A patch of greasy side chains on β-strands, with lysines along its border, poses a mixed chemical problem. A binder has to cover the nonpolar surface, satisfy any backbone groups it takes away from water, and accommodate the charges nearby. Here the patch belongs to a PqqD family protein from Paenibacillus, and the binder is a nanobody, numbered sequentially along its chain. Every structure and every effect on binding described here is computed, not measured.

The target sequence: MLSNVVYSKNISWTLLSDSMFVFDEITNKMYLFKGLSRDFWLLIQNNSNISDVIKKLAETNNVEYTFMENKVVQITNKLVKKNLLIWS

The starting nanobody: QVQLQESGGGLVQPGGSLRLSCAASGRISSNNYMSWFRQAPGKEREFVATAYGEEGGTFYADSVQGRFTVSRDNAKNTVYLQMNSLKPEDTAVYYCAIIIIRSDDDSEVYWGQGTQVTVSS

The predicted pose of the binder on its target:
Amino acid sequence: MLSNVVYSKNISWTLLSDSMFVFDEITNKMYLFKGLSRDFWLLIQNNSNISDVIKKLAETNNVEYTFMENKVVQITNKLVKKNLLIWS
Amino acid sequence: QVQLQESGGGLVQPGGSLRLSCAASGRISSNNYMSWFRQAPGKEREFVATAYGEEGGTFYADSVQGRFTVSRDNAKNTVYLQMNSLKPEDTAVYYCAIIIIRSDDDSEVYWGQGTQVTVSS
């Protein structure tokens, strides 16, 4: 029953104006995050609870919680599958 | 298939300068970043600088900001790193990378073989 995520170890990132590089130091793979993925990534630095992050993103983007929840769940699952995030 | 050829590394005294070059060959889409990373002994590879393909911006790690300048010649598919005011902590193997964006959060990375930069008095 985990609803929290944390960054995987050996992941670093660099802000590029409106986007960011996310670098996996184990695999040497690089990802470019823009828009919602970038905002989500930065918010979990200070709050690992996904529901709280969804609420904040919904407020910031002036959309319903359920709409944002669908977006964030898809992003979260993708990032966990890539080993960039870990369920905690 | 992209191939990367690096050059310009060497031994230099503190305060000195070096210019690294990295030429990419093969078919490369315009949506790419040409980047420099470095790896000191016993440490993980870390970001140094990047230049975005079309006339995009340049971005630097805090530790090199103001001392290093990345540039690229898109006609030659070549990225350069001008390194000024070099310090012993800049000693590392410097790797060229080209990051080709495939989709929103999917990319392909090609690495060069690395070139040694040693800053020693």
């Amino acid at each position: 029953m985990l609803s929290n995520v944390v960054y995987s170890k050996n992941i670093s990132w660099t802000l590029l104006s409106d986007s960011m590089f996310v670098f996996d130091e184990i695999t040497n793979k690089m990802y470019l995050f823009k828009g919602l993925s970038r905002d989500f990534w930065l918010l979990i630095q200070n709050n690992s609870n996904i529901s709280d992050v969804i609420k904040k993103l919904a407020e910031t983007n002036n959309v319903e919680y359920t709409f944002m929840e669908n977006k964030v769940v898809q992003i979260t699952n993708k990032l966990v599958k890539k080993n960039l995030l870990i369920w905690s | 298939q992209v191939q990367l050829q690096e050059s310009g590394g060497g031994l230099v005294q503190p305060g000195g300068s070096l210019r690294l070059s990295c030429a990419a060959s093969g078919r490369i889409s315009s949506n790419n970043y040409m980047s420099w990373f470095r790896q000191a002994p016993g440490k993980e590879r870390e970001f140094v600088a990047t230049a975005y393909g079309e006339e995009g911006g340049t971005f630097y790690a805090d530790s090199v900001q103001g001392r290093f300048t990345v540039s690229r010649d898109n006609a030659k598919n070549t990225v350069y790193l001008q390194m000024n005011s070099l310090k012993p902590e800049d000693t590392a193997v410097y790797y060229c990378a080209i990051i080709i964006i495939r989709s929103d959060d999917d990319s392909e990375v090609y690495w060069g073989q690395g070139t040694q930069v040693t800053v020693s008095s």

The target's strands present Leu16's neighbor Thr14, along with Phe21, Phe23 and the stretch from Met30 to Phe33, while Leu16 itself lies in a loop and Lys78 and Lys82 are helical. The nanobody meets this surface with its framework and all three CDR loops. Each variant is compared with the template, meaning the best design so far, which at first is the starting nanobody.

The first variant is I99A/S107L, in CDR3. Ile99 rests against target Met30, and Ser107 hydrogen-bonds to that residue's backbone. Predicted affinity is higher, and this becomes the template. Ala99 still touches Met30, while Leu107 lies across target Phe21, Met30, Tyr31 and Leu32. Nearby, binder Asp105 gains a backbone hydrogen bond with Leu32, and binder Asp106 a salt bridge with target Lys82. Burying leucine among nonpolar groups probably helps, though the two substitutions cannot be separated.

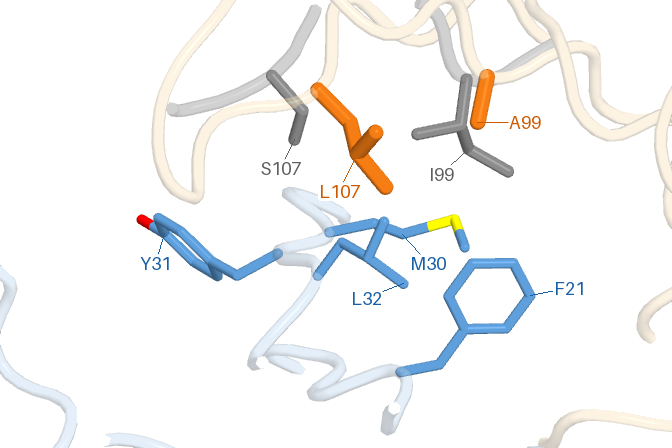
I99A/S107L beside target Phe21, Met30, Tyr31 and Leu32, with old side chains gray, new ones orange and target residues blue. These views use one predicted model apiece and draw its polar contacts as dashes; the text follows the consensus of the predictions, so the two can differ.

F59L/D105S alters CDR2 and CDR3. Phe59 covers target Leu16 and Ser17; Asp105, besides its backbone bond, touches target Phe33 and pairs with Lys78. The variant is expected to reduce affinity sharply. Leu59 reaches only Leu16, and Ser105 keeps only the backbone bond. Losing either the ring or the charge could be responsible.

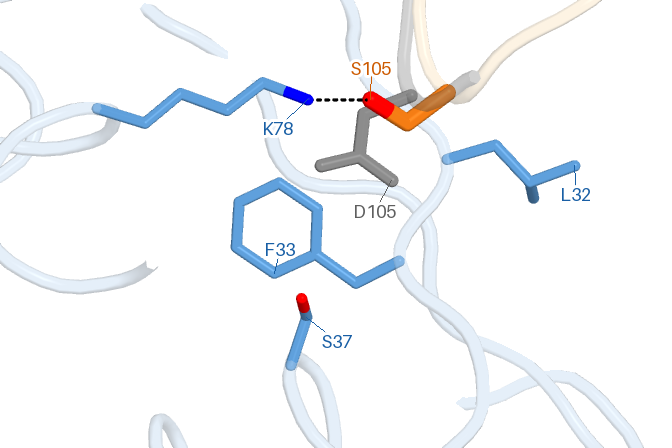
D105S with target Leu32, Phe33, Ser37 and Lys78.

In Y33I/T50M, the residues replaced are Tyr33 of CDR1, which spans target Leu16, Phe21 and Leu32, and Thr50 of CDR2, which also meets Phe21. Predicted affinity is far lower. No reliable binding geometry emerges, so there are no new contacts to interpret, although reshaping both neighbors of Phe21 could plausibly spoil the fit.

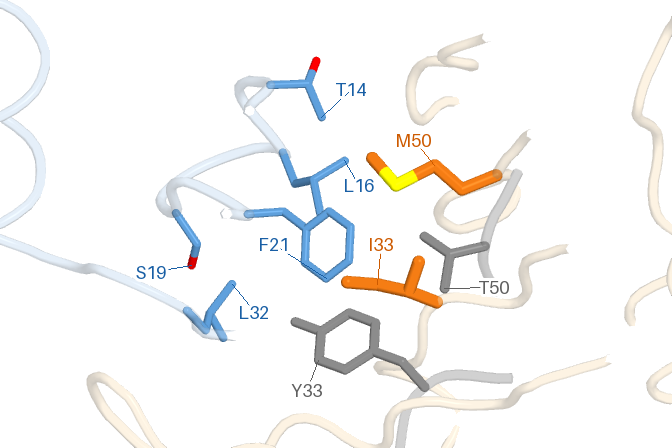
Y33I/T50M near target Leu16, Phe21 and Leu32.

D104W/V109W puts two tryptophans into CDR3. In the template, Asp104 forms a salt bridge with target Lys78 and Val109 touches target Met30. The pair is predicted to destabilize the complex severely, and the nanobody cannot be placed with confidence. The large rings may not fit, but that remains a guess.

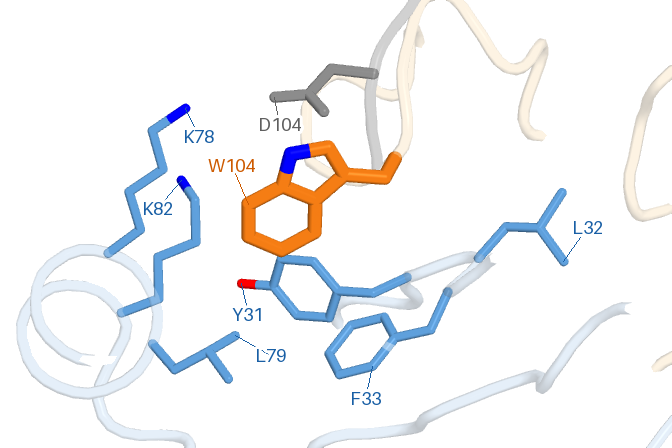
D104W near target Tyr31, Lys78 and Lys82.

Y33F/D105E is chemically conservative. It removes the hydroxyl from the ring lying on target Leu16, Phe21 and Leu32, and lengthens the acid that pairs with target Lys78. Predicted affinity falls steeply. The binding mode is again uncertain, so contacts cannot tell us which change matters.

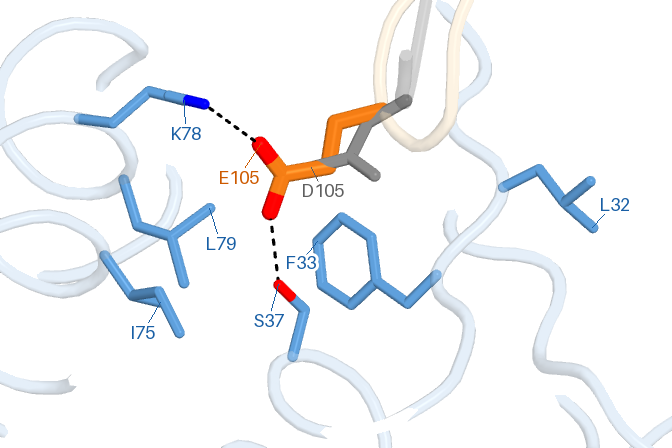
D105E near target Leu32, Phe33, Ser37 and Lys78.

Y33M/D105W replaces the same tyrosine and aspartate with a flexible chain and a bulky ring. It is expected to reduce affinity greatly. Met33 retains only target Phe21. Trp105 touches target Phe33, Ser37, Lys78 and Leu79, but the backbone bond to Leu32 and the salt bridge are gone, as is binder Asp106's bridge to Lys82. The added bulk apparently does not repay these losses.

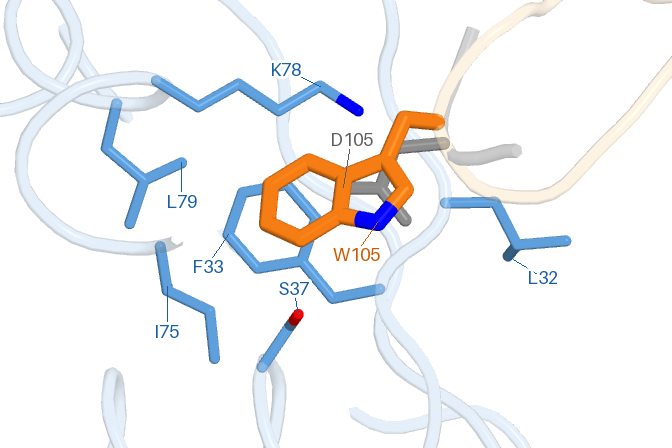
D105W among target Leu32, Phe33, Ser37, Lys78 and Leu79.

D105E/D106E adds a methylene to each of the CDR3 acids that pair with target Lys78 and Lys82. This is predicted to stabilize the complex, and the variant becomes the template. Glu105 keeps the Leu32 backbone bond and the Phe33 contact, exchanging its salt bridge for a hydrogen bond to target Ser37. Glu106 bridges to both Lys29 and Lys82 and leans on target Tyr31. Longer reach is a likely explanation. Since D105E is acceptable here, Y33F becomes the main suspect in Y33F/D105E.

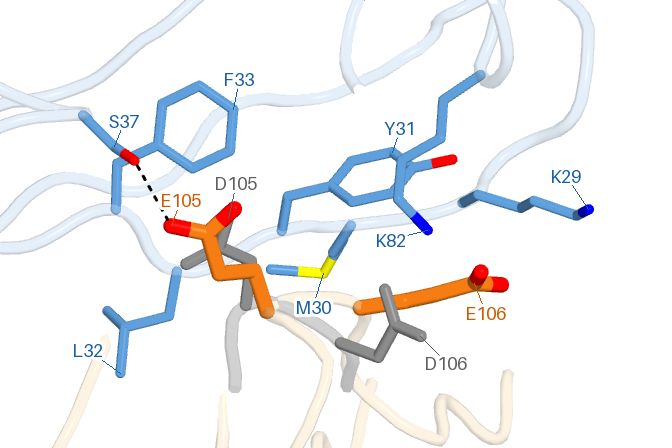
D105E/D106E with target Lys29, Tyr31, Leu32, Phe33, Ser37 and Lys82.

E105N/L107Y changes the glutamate at target Phe33 and Ser37, together with the leucine that covers Phe21 and Met30 through Leu32 and shares a backbone hydrogen bond with Met30. Predicted affinity is much lower. Both backbone bonds survive, but Asn105 makes no other contact and Tyr107 touches only Met30. Binder Tyr33 also leaves target Leu16 and Leu32, suggesting that the larger ring at 107 may disturb the surrounding packing.

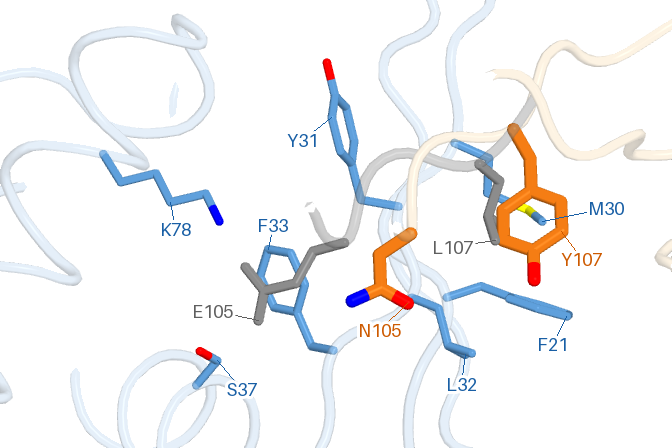
E105N/L107Y with target Phe21, Met30, Leu32, Phe33 and Ser37.

E105D/L107P acts on the same two residues, whose main chains bond to target Leu32 and Met30. A large drop in affinity is predicted. Asp105 only grazes Leu32 and Lys78, Pro107 keeps just Tyr31 and Leu32, and both backbone bonds disappear. Proline lacks an amide hydrogen and restricts the chain, so it probably disrupts the pairing; aspartate at 105 made its backbone bond in an earlier template.

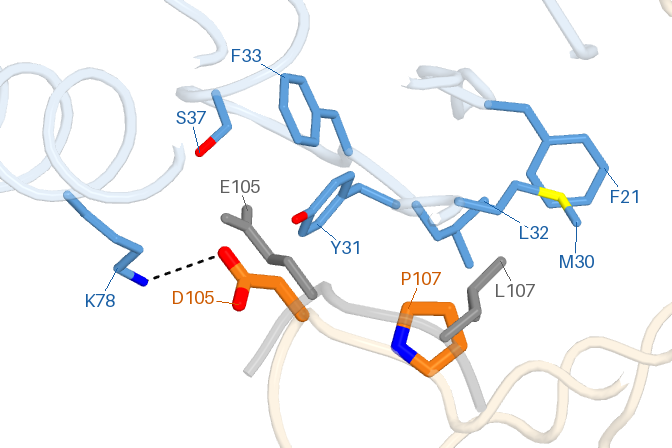
E105D/L107P with target Met30, Tyr31, Leu32 and Lys78.

D104A/E105V removes two negative charges: Asp104, now paired with target Lys82, and Glu105, beside target Phe33 and Ser37. The variant is expected to reduce affinity. Ala104 has no lasting partner, and Val105 holds only the backbone bond to Leu32. A short, nonpolar side chain cannot reproduce glutamate's hydrogen bond, which may account for part of the loss.

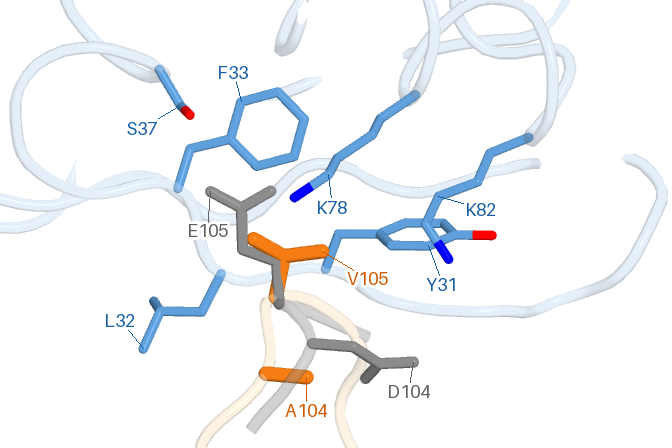
D104A/E105V with target Leu32, Phe33, Ser37 and Lys82.

S35A/T50Y returns to target Phe21, which Ser35 of CDR1 brushes and Thr50 contacts directly. Predicted affinity is lower. Ala35 makes no persistent contact. Tyr50 reaches target Leu16 as well as Phe21, but binder Tyr33, Phe37 and Ala99 lose their respective contacts with target Leu16, Phe23 and Met30. The new ring seems to gain its place at their expense.

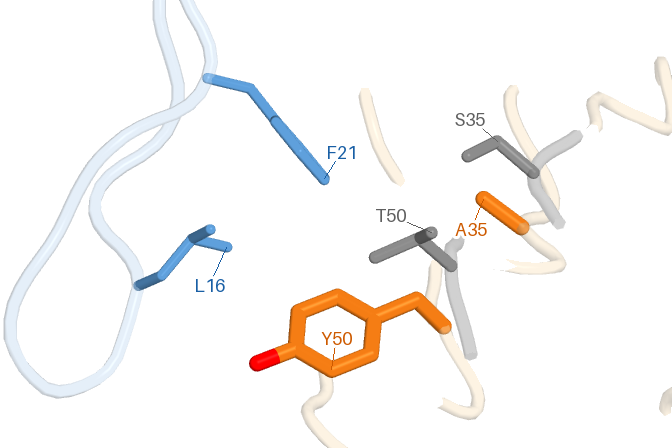
S35A/T50Y beside target Leu16 and Phe21.

Y33I/L107Q replaces two residues that both lie against target Phe21 and Leu32. It is predicted to destabilize the complex strongly. Ile33 loses target Leu16, and Gln107 retains only Met30, touching it and hydrogen-bonding to its backbone. The nanobody shifts, bringing its Tyr52 onto the target while framework contacts with target Thr14, Phe23 and Glu25 lapse. A polar amide is probably a poor cover for this oily surface.

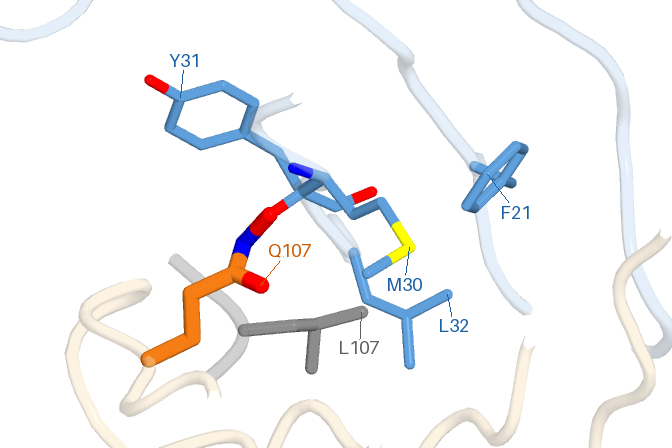
L107Q with target Phe21, Met30, Tyr31 and Leu32.

I101P/D104G changes the backbone preferences of CDR3. Ile101 has no persistent contact in this template, and Asp104 pairs with target Lys82. The variant is expected to enhance affinity and is carried forward as the template. Neither new residue engages the target steadily. Binder Glu106 loses its Lys82 bridge, and an unfavorable close approach between binder Glu44 and target Glu25 eases. The contacts offer little explanation; rigid proline and permissive glycine may favor the loop's bound shape.

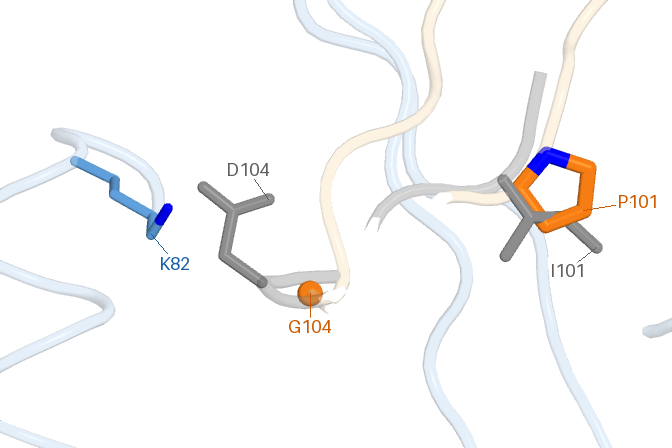
I101P/D104G near target Lys82.

Y33F/L107I makes small changes to the residues sharing target Phe21 and Leu32, deleting a hydroxyl and moving a branch point. Predicted affinity is far lower, and the model gives no trustworthy arrangement of the partners. This casts further suspicion on Y33F without isolating it.

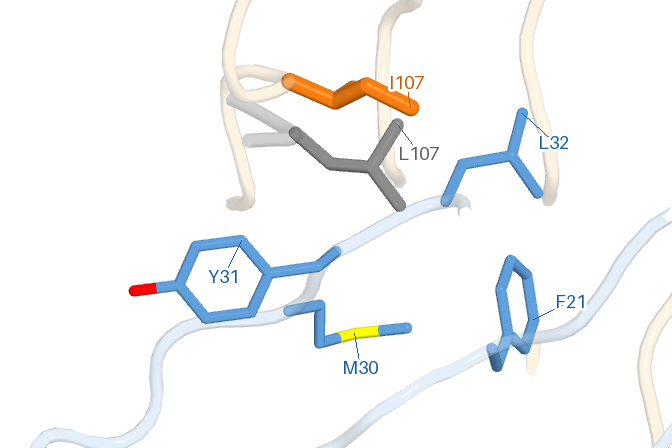
L107I, with the variant overlaid on the template's pose, near target Phe21, Met30, Tyr31 and Leu32.

E54A/G57S alters two CDR2 residues that have no regular contact with the target. Predicted affinity is essentially unchanged, and the template stays. Ala54 and Ser57 also remain clear of the interface, which probably explains the indifference.

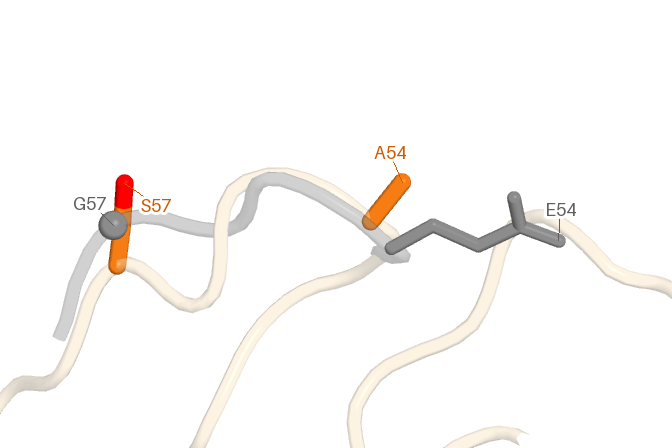
E54A/G57S, with no target residue close enough to draw.

F59Y/L107I adds a hydroxyl to the ring on target Leu16 and Ser17, and swaps the leucine spanning Phe21 to Leu32's strand for its isomer. It is expected to reduce affinity substantially. Tyr59 preserves the old contacts, whereas Ile107 keeps Met30 and Tyr31 but loses Phe21, Leu32 and the Met30 backbone bond. Isoleucine is therefore the likelier cause: branching next to the main chain may stop it from settling as leucine does.

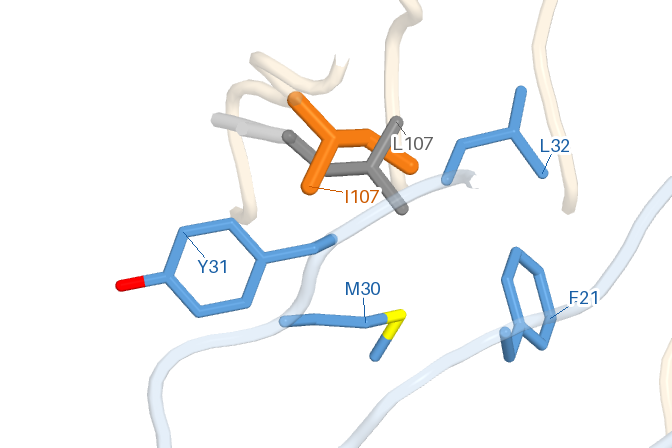
L107I with target Phe21, Met30, Tyr31 and Leu32.

I28V/E55D shortens one side chain in CDR1 and another in CDR2, neither in sustained contact with the target. Little effect on affinity is expected, and the template is retained. The replacements likewise find no steady partner, so there is presumably little to gain or lose.

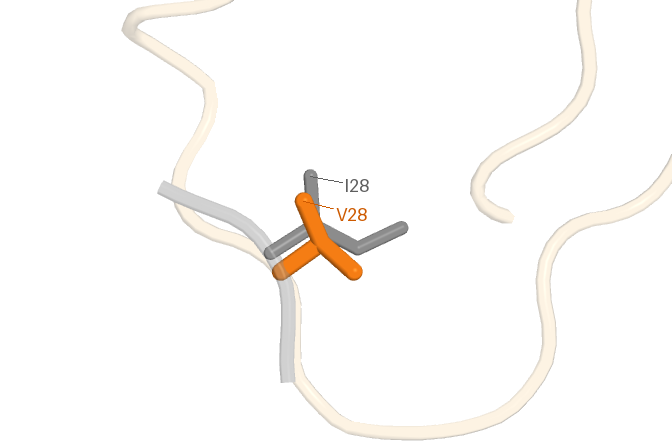
I28V, with no target residue within drawing range.

T50I/A99S makes the threonine on target Phe21 nonpolar and the alanine on target Met30 polar. Predicted affinity stays about level, so neither substitution is kept. Ile50 adds target Leu16, while Ser99 only skims Met30 and binder Tyr33 loses Phe21. Gains and losses may simply cancel.

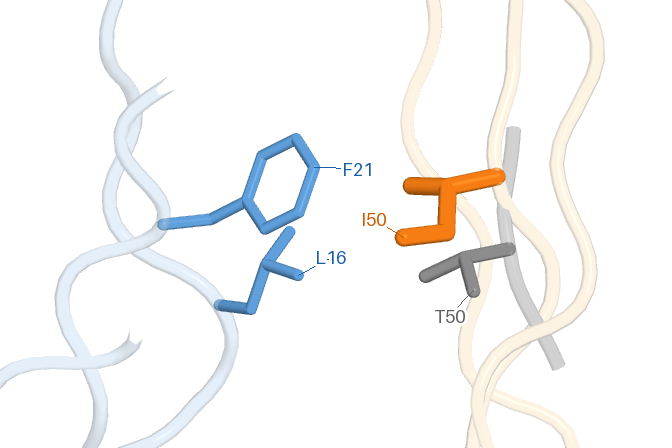
T50I beside target Leu16 and Phe21.

The best design overall carries I99A/I101P/D104G/D105E/D106E/S107L. Its predicted affinity is far higher than that of the starting nanobody, and its interface is modelled with confidence.

Its sequence: QVQLQESGGGLVQPGGSLRLSCAASGRISSNNYMSWFRQAPGKEREFVATAYGEEGGTFYADSVQGRFTVSRDNAKNTVYLQMNSLKPEDTAVYYCAIAIPRSGEELEVYWGQGTQVTVSS

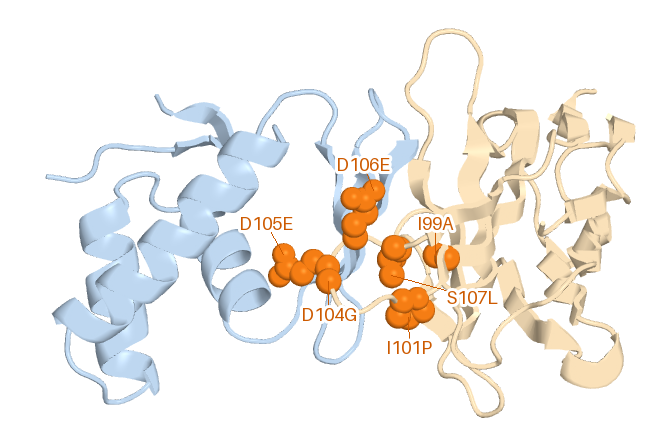
The final complex, with the target pale blue, the nanobody pale orange and side chains that differ from the start as orange spheres.

For this target, the predictions favor close nonpolar coverage of the strands, combined with backbone hydrogen bonds from binder positions 105 and 107 to target Leu32 and Met30. Leucine suits 107, where it covers Phe21, Met30, Tyr31 and Leu32. Tyrosine suits 33, over target Leu16, Phe21 and Leu32. Every variant replacing either residue has much lower predicted affinity, though each also carries a second substitution. Around them, binder Phe37, Arg45, Phe47 and Trp111 in the framework, Phe59 in CDR2, and the compact Thr50, Ala99 and Val109 complete the cover of target Thr14, Leu16, Phe21, Phe23 and Met30.

At the border, the predictions favor long acidic side chains. In the final model, binder Glu105 touches target Phe33, hydrogen-bonds to Ser37 and pairs with Lys78, while Glu106 rests on Tyr31. Salt bridges to Lys82 appear dispensable, and Pro101 with Gly104 is favored despite making no steady contact. The things to avoid are uncharged replacements at 105; proline, β-branched, aromatic or polar residues at 107; and large rings at 50, 104 or 109. The substitutions tried away from the interface, at 28, 54, 55 and 57, leave predicted affinity much as it was.